# Pairing a minibinder with a strand of a DUF4265 protein

An arginine sits on a loop just ahead of an exposed β-strand in the target, a DUF4265 domain-containing protein from *Streptomyces*. It offers a partner a positive charge, a long aliphatic stem and a backbone open to hydrogen bonding. A 66-residue minibinder reaches it by laying its own third strand alongside the target's. All structures and outcomes here are computed, so every statement about binding is a prediction from a modelled interface, not a measurement.

Target sequence: MAMTDLAPFGLGRMLEQLWLRENSGGSGYEVCCVPFYAYGLSLGDVVGKSGADFIDRLIVKSGRRVLRVLFADSQDSMEARSALREAVAEVGLLSEWNGDRHVAIDVPGNAMMQRVFDSVREDVAAGNAFWEWGDSKVFETI

Starting binder: MRYEFTLPFGDGRTVSGSADVDLDTLENRPYRLIIQLDDDGDLDLKEVVEKMKEKFEKWLDEVLSR

Predicted structure:
Amino acid sequence: MAMTDLAPFGLGRMLEQLWLRENSGGSGYEVCCVPFYAYGLSLGDVVGKSGADFIDRLIVKSGRRVLRVLFADSQDSMEARSALREAVAEVGLLSEWNGDRHVAIDVPGNAMMQRVFDSVREDVAAGNAFWEWGDSKVFETI
Amino acid sequence: MRYEFTLPFGDGRTVSGSADVDLDTLENRPYRLIIQLDDDGDLDLKEVVEKMKEKFEKWLDEVLSR
Repeated sequence: MAMTDLAPFGLGRMLEQLWLRENSGGSGYEVCCVPFYAYGLSLGDVVGKSGADFIDRLIVKSGRRVLRVLFADSQDSMEARSALREAVAEVGLLSEWNGDRHVAIDVPGNAMMQRVFDSVREDVAAGNAFWEWGDSKVFETI
Repeated sequence: MRYEFTLPFGDGRTVSGSADVDLDTLENRPYRLIIQLDDDGDLDLKEVVEKMKEKFEKWLDEVLSR
């Protein structure tokens, strides 16, 4: 595992741990989880480390993206969370949840995302859910 | 299962963090750690990570030994 420094993304003094595996036949490490906070990193990306504990380089993009959805802390968002889970399952996408209101969705390059966006459309319009692409900022280090 | 921690430093400052740990899954990815620092930006991140890893590993051993 290794830490990602989140300060370059304007998230303050935060670290996100990512799971890595050695890159077969090459240098670097493959990201083997779906990042919640780090920008510009996706499942399957090849990264470099500074020492044993810190990711400091993006070497190769996998071609996958990350869609993140955050739900408001209210009972009004419970139906939207269920609808999103169903849409993600119907499209066949891998996802990871950080608590019960924050999800990172792995998006292969040819995934059809309309059902996923449709599932949260009303809650986004009402301010009860928010989404972003994980590559809305490039990966940076300090 | 949610793990939460606070690390004291010698000058009275603290670091807090949390992890979601799935003890039912013995795969390569049993947890995801997110650490939020409440310092003013002068703590050594290598030291923070070393202290956090020690404390987290001890907690995990205690949970798994039950």

Binder L33, I35 and L37 pair their backbones with target Q17, L15 and the arginine, R13, respectively. Each design is compared with the baseline, the best binder so far, beginning with this one.

## The ends of the paired strand

The first edit, L37→G, removes a binder side chain that rests against target R13. This is predicted to diminish binding sharply, and the model finds no reliable placement for the binder. Glycine probably both sacrifices packing and loosens the strand.

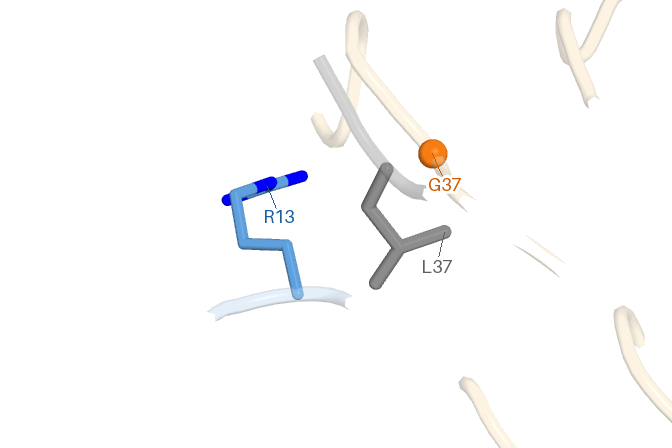
Binder edit L37→G beside target R13, with the old side chain gray, the new residue orange and the target blue. Here and below, any dashes link polar atoms that lie close in one sampled model; only those that persist from model to model count as bonds in the text.

At the strand's other end, R32→T replaces a binder arginine that forms salt bridges with target E16 and E96, hydrogen bonds to the backbones of Q17 and V34, and lies against C33 and F36. Predicted binding diminishes greatly, leaving the binder's position uncertain. Threonine, short and neutral, presumably cannot span these partners.

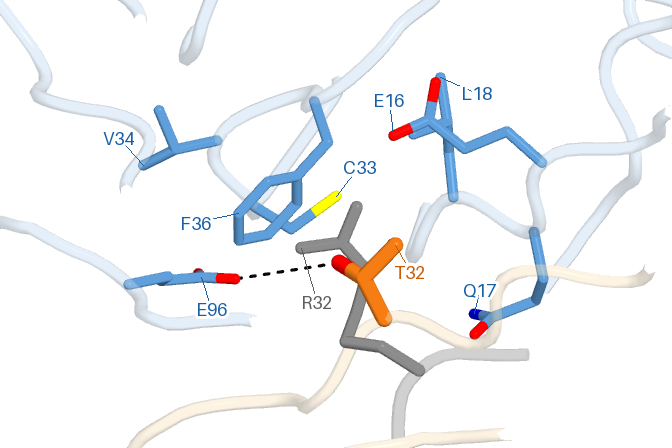
R32→T among target E16, Q17, C33, V34, F36 and E96.

The next design combines Y31→L and L37→Y. The binder's loop tyrosine touches target M1, Q17 and W19, while L37 pairs with target R13. Together the edits are predicted to diminish binding. No dependable complex emerges, so the loss of one aromatic ring cannot be separated from the addition of the other.

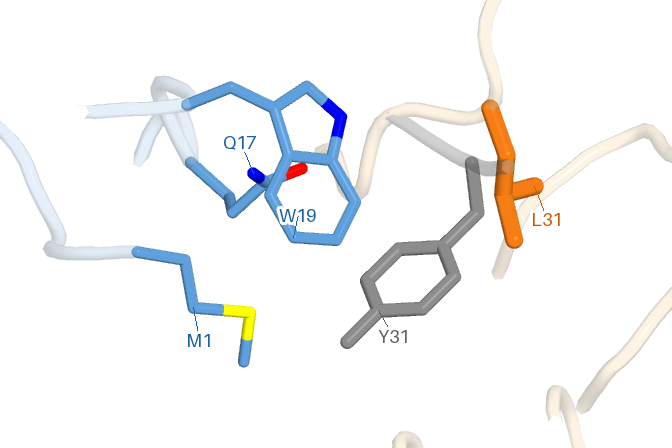
Y31→L with target M1, Q17 and W19.

## The second strand

The binder has its own R13, which makes no lasting contact with the target. The edit R13→K is predicted to boost binding and enters the baseline. Lysine makes no lasting contact either. Elsewhere, binder I34 takes over from Q36 against target M14, and binder L45 reaches target R13. The effect may be indirect, but the contacts do not show how it arises.

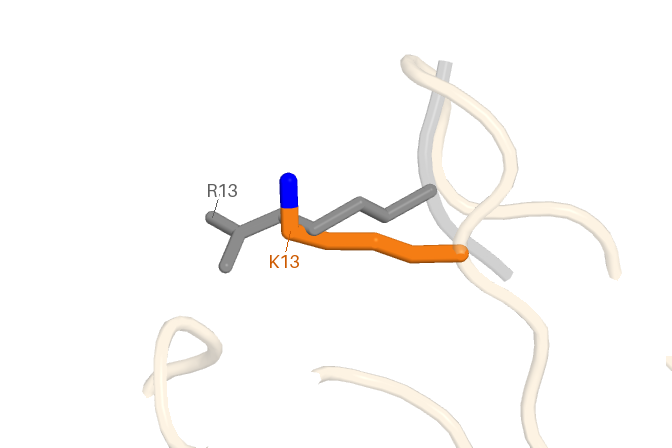
Binder edit R13→K, with no target residue near enough to draw.

## The helix and flanking loops

Binder L37 now touches target R13 and L15, as does helix residue L45, which also meets target F54. Making L37→I and L45→F together is predicted to diminish binding strongly. Isoleucine keeps the backbone pairing but loses target L15, phenylalanine adds target D5, and binder I34 leaves target M14. The new shapes may fit poorly here, though either edit could be responsible.

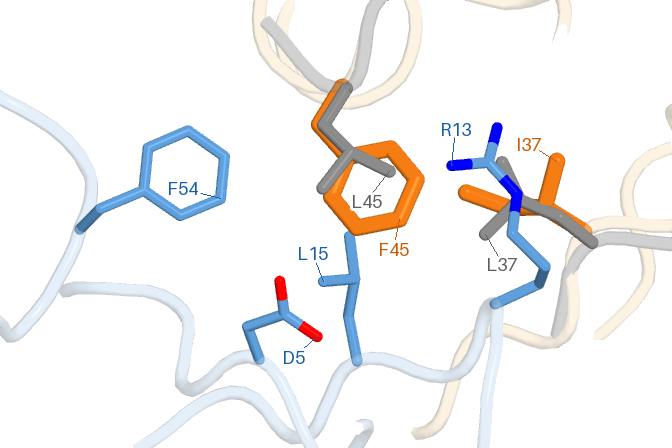
L45→F and L37→I against target D5, R13, L15 and F54.

L43→I alters a binder loop residue whose backbone hydrogen bonds to target R13. Predicted binding diminishes steeply. The bond survives, but binder L45 loses target R13, and binder Q36 replaces I34 at target M14. Branching closer to the backbone may change how the loop settles, disturbing its neighbours.

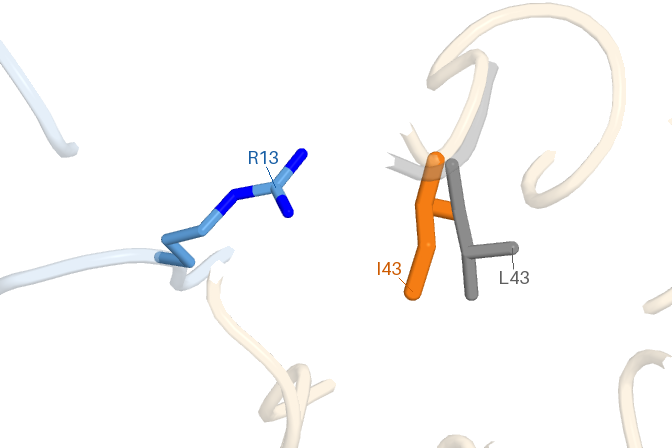
L43→I beside target R13.

Y31→F removes the hydroxyl from the binder ring lying against target M1, Q17 and W19, while D39→S removes the carboxylate that forms a salt bridge with target R13. The pair is predicted to diminish binding. Phenylalanine preserves the tyrosine's contacts, whereas serine only grazes target R13, and binder L43 and L45 lose hold of it. This suggests the missing charge matters, without isolating it.

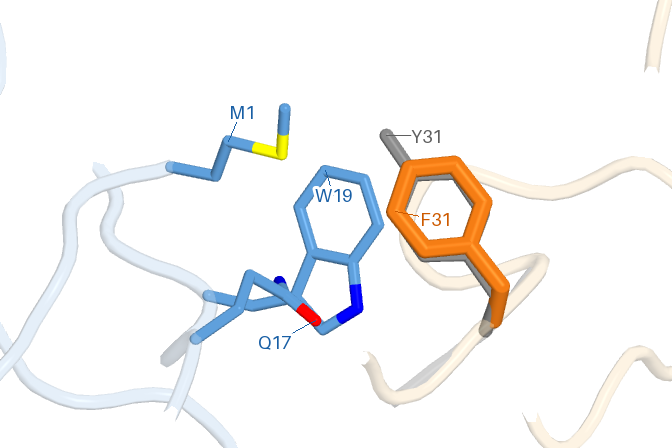
Y31→F with target M1, Q17 and W19.

R32→E reverses the binder charge facing target E16 and E96, and the accompanying D39→E lengthens the acid paired with target R13. Binding is predicted to diminish greatly, and no trustworthy arrangement is found. Repulsion between the new E32 and the target's glutamates is a likely cause, although E39 may contribute.

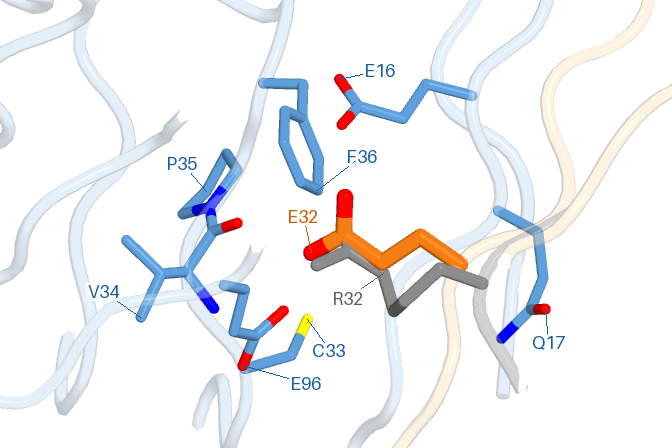
R32→E near target E16, Q17, C33, V34, F36 and E96.

Binder loop residue R29 leans on target W19 and C32 and forms a salt bridge with E96; binder D38 has no consistent target partner. R29→M with D38→N is predicted to boost binding, and both edits are carried forward. Methionine keeps the packing without the salt bridge, and N38 remains unengaged. A neutral chain may suit the tryptophan's surface, but the gain could also come from position 38.

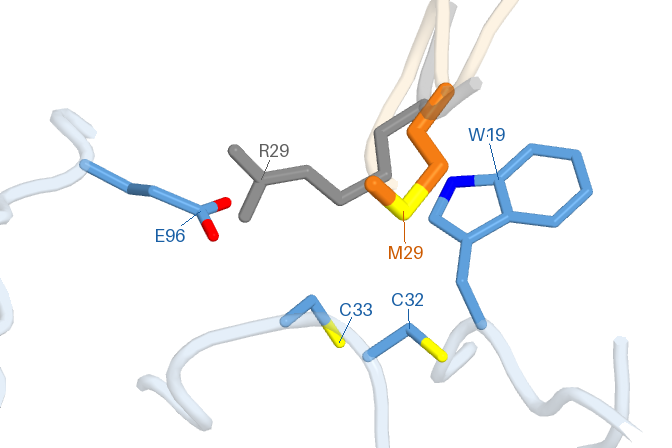
R29→M with target W19, C32, C33 and E96.

## Along the paired strand

Q36→E and L37→Y change adjacent binder residues. In this baseline the glutamine hydrogen bonds to the backbone of target R13, and the leucine contacts target R13 and L15. The design is predicted to diminish binding severely. E36 rests on target M14 and the tyrosine retains leucine's contacts, but binder D39 and L43 lose their bonds to target R13, and I34 leaves target M14. The binder's loop seems to be displaced.

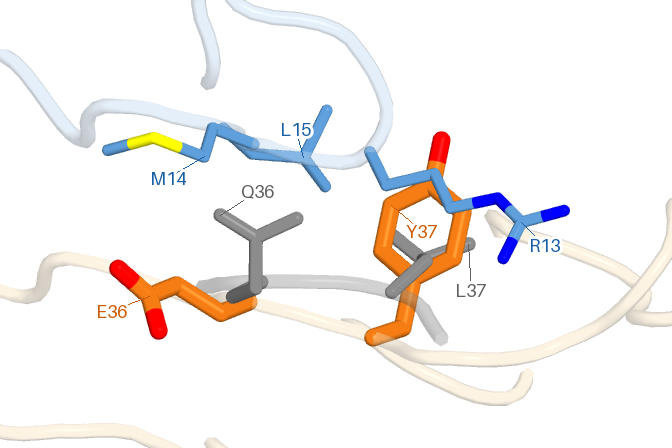
L37→Y and Q36→E beside target R13, M14 and L15.

I35→P replaces the binder residue that pairs with target L15 and touches M3. With it, K53→W replaces a helix lysine that lies along target M1 and M3 and forms a salt bridge with target D53. Predicted binding diminishes sharply, with no reliable docking. Proline lacks the amide hydrogen used in strand pairing and tryptophan lacks the charge, so either could be at fault.

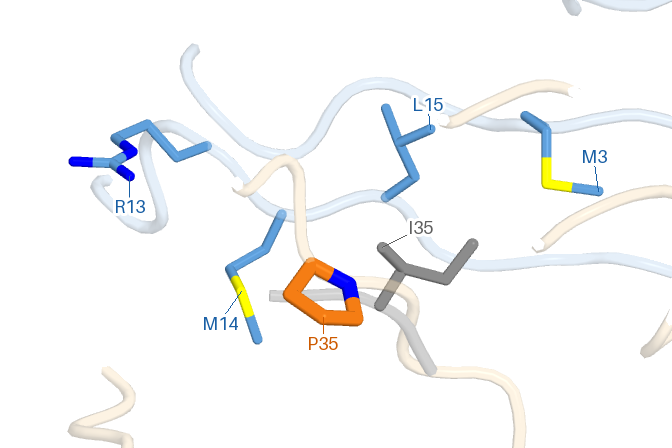
I35→P with target M3, R13, M14 and L15.

Another design joins N28→E, at a binder loop position with no stable target contact, to L37→Y, where leucine meets target R13 and L15. It is predicted to diminish binding greatly. E28 finds no partner and the tyrosine keeps the local contacts, yet binder L43 and L45 both release target R13. Crowding by the ring is a plausible reason.

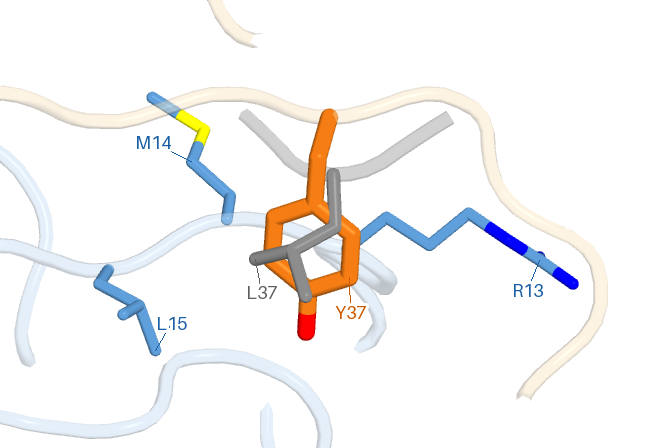
L37→Y near target R13, M14 and L15.

Made alone, L37→Y isolates the replacement of that same leucine against target R13 and L15. Predicted binding again diminishes greatly. Backbone pairing persists, but the tyrosine loses target L15, and binder D39, L43 and L45 all lose target R13. This edit is therefore sufficient for a large loss, probably because its bulk disrupts the cluster around the arginine. Its earlier companions need not have been harmful.

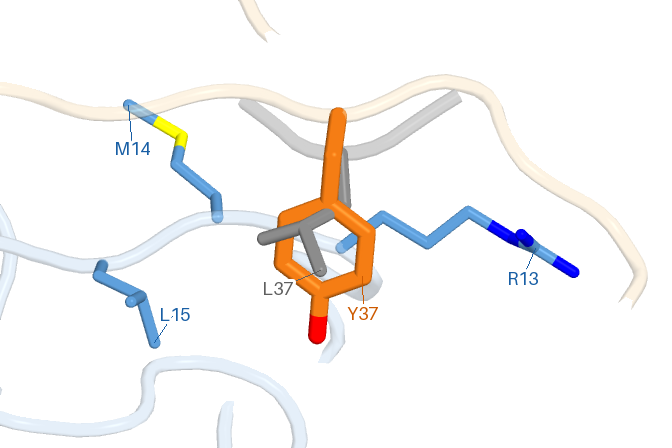
L37→Y with target R13, M14 and L15.

## Around the target's arginine

L43→W puts a large ring on the binder loop residue whose backbone bonds to target R13. The edit is predicted to diminish binding. Tryptophan scarcely reaches the arginine, the binder's D39 salt bridge disappears, and binder I34 and L37 lose target M14 and L15, respectively. Taken with the isoleucine result, this suggests the loop depends on leucine's particular shape.

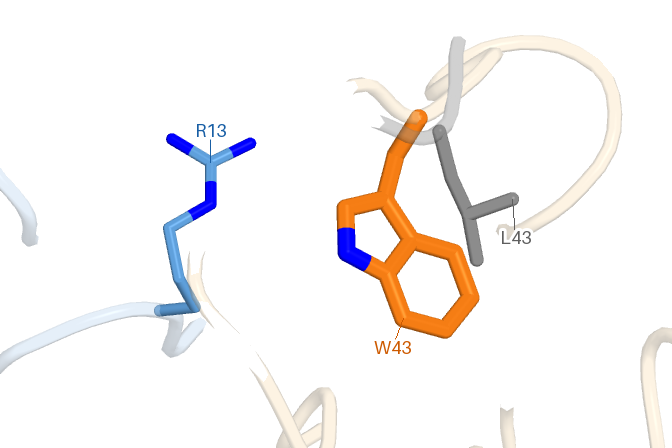
L43→W beside target R13.

T25→N changes a binder loop residue with no regular target contact, and Q36→E replaces the glutamine bonded to the backbone of target R13. This combination is predicted to boost binding and becomes the baseline. N25 stays unengaged, while E36 replaces binder I34 against target M14. Negative charge near the target's arginine might help, but no new salt bridge appears, and neither edit can be credited alone.

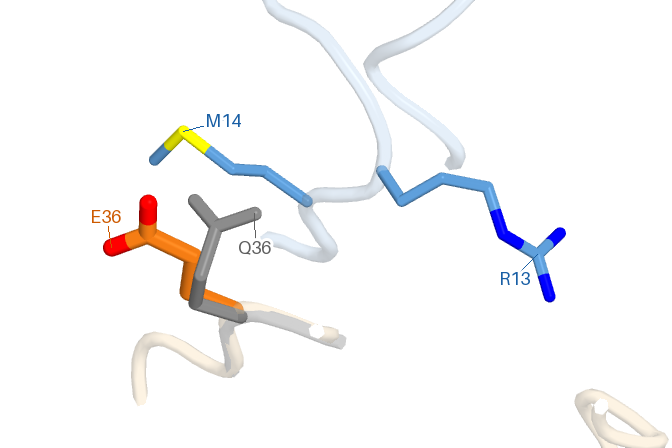
Q36→E with target R13 and M14.

## The target's acidic patch

M29→I and R32→L replace the binder methionine against target W19 and C32 and the arginine bridging target E16 and E96. Binding is predicted to diminish steeply. I29 holds no steady contact, and L32 touches target F36 and N98 but makes none of arginine's polar bonds. Binder R2 also leaves target G99. Hydrophobic contact seems a poor substitute at position 32, though position 29 may share the blame.

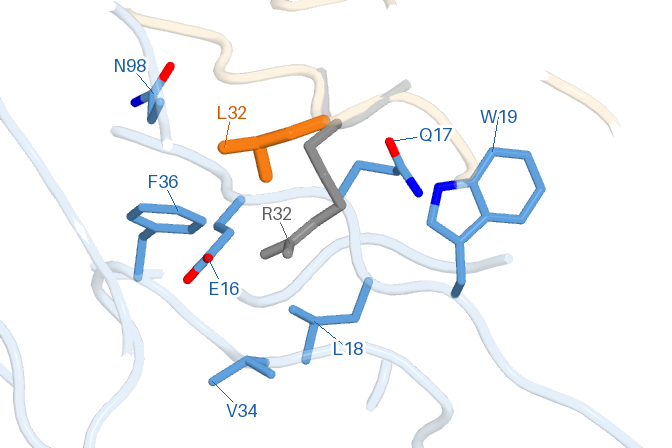
R32→L among target E16, Q17, W19, V34, F36 and N98.

R32→E and L45→D introduce acids where the binder's arginine meets target E16 and E96 and its leucine meets target R13, L15 and F54. The design is predicted to diminish binding greatly, and the binder cannot be placed with confidence. Charge repulsion at one site and a carboxylate against nonpolar groups at the other are both plausible causes.

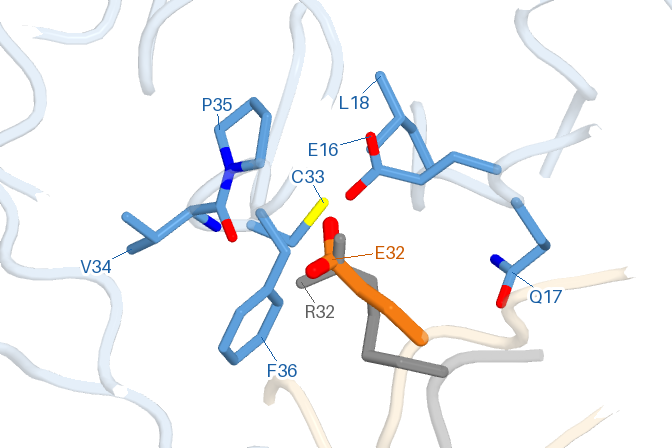
R32→E near target E16, Q17, C33, V34 and F36.

## What the target wants

The best design carries R13→K, T25→N, R29→M, Q36→E and D38→N. Its interface is modelled with confidence, and it is predicted to bind far better than the starting binder.

Final binder: MRYEFTLPFGDGKTVSGSADVDLDNLENMPYRLIIELNDDGDLDLKEVVEKMKEKFEKWLDEVLSR

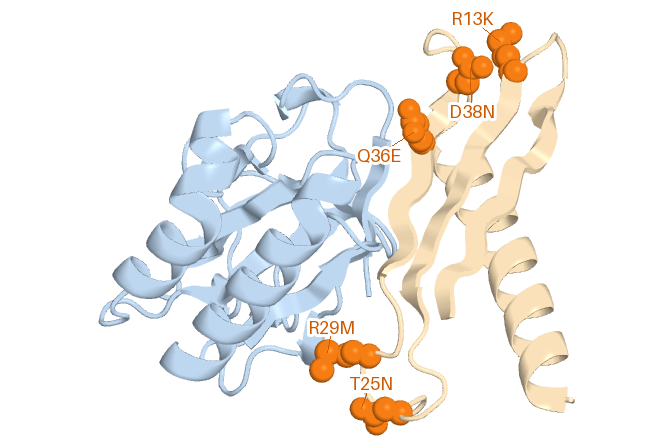
The final complex, with the target pale blue, the binder pale orange and side chains that differ from the start as orange spheres.

The predictions favor a regular binder strand, with L33, I35 and L37 paired to target Q17, L15 and R13. At one end they favor arginine at position 32, long and positive enough to join target E16 and E96. Nearby, binder M29, P30 and the aromatic Y31 cover target W19. At the other end they favor leucines at 37, 43 and probably 45, with aspartate at 39, surrounding target R13. Helix residues V49 and K53 add packing against target M3, and the lysine pairs with target D53.

The clearest things to avoid are threonine at binder position 32, glycine or tyrosine at 37, and isoleucine or tryptophan at 43. Combined edits also argue against glutamate or leucine at 32, proline at 35, serine at 39, and an acid or aromatic ring at 45. The predicted gains come from edits at the margins of the interface or away from it, with the strand pairing, binder R32 and the leucines around target R13 left intact.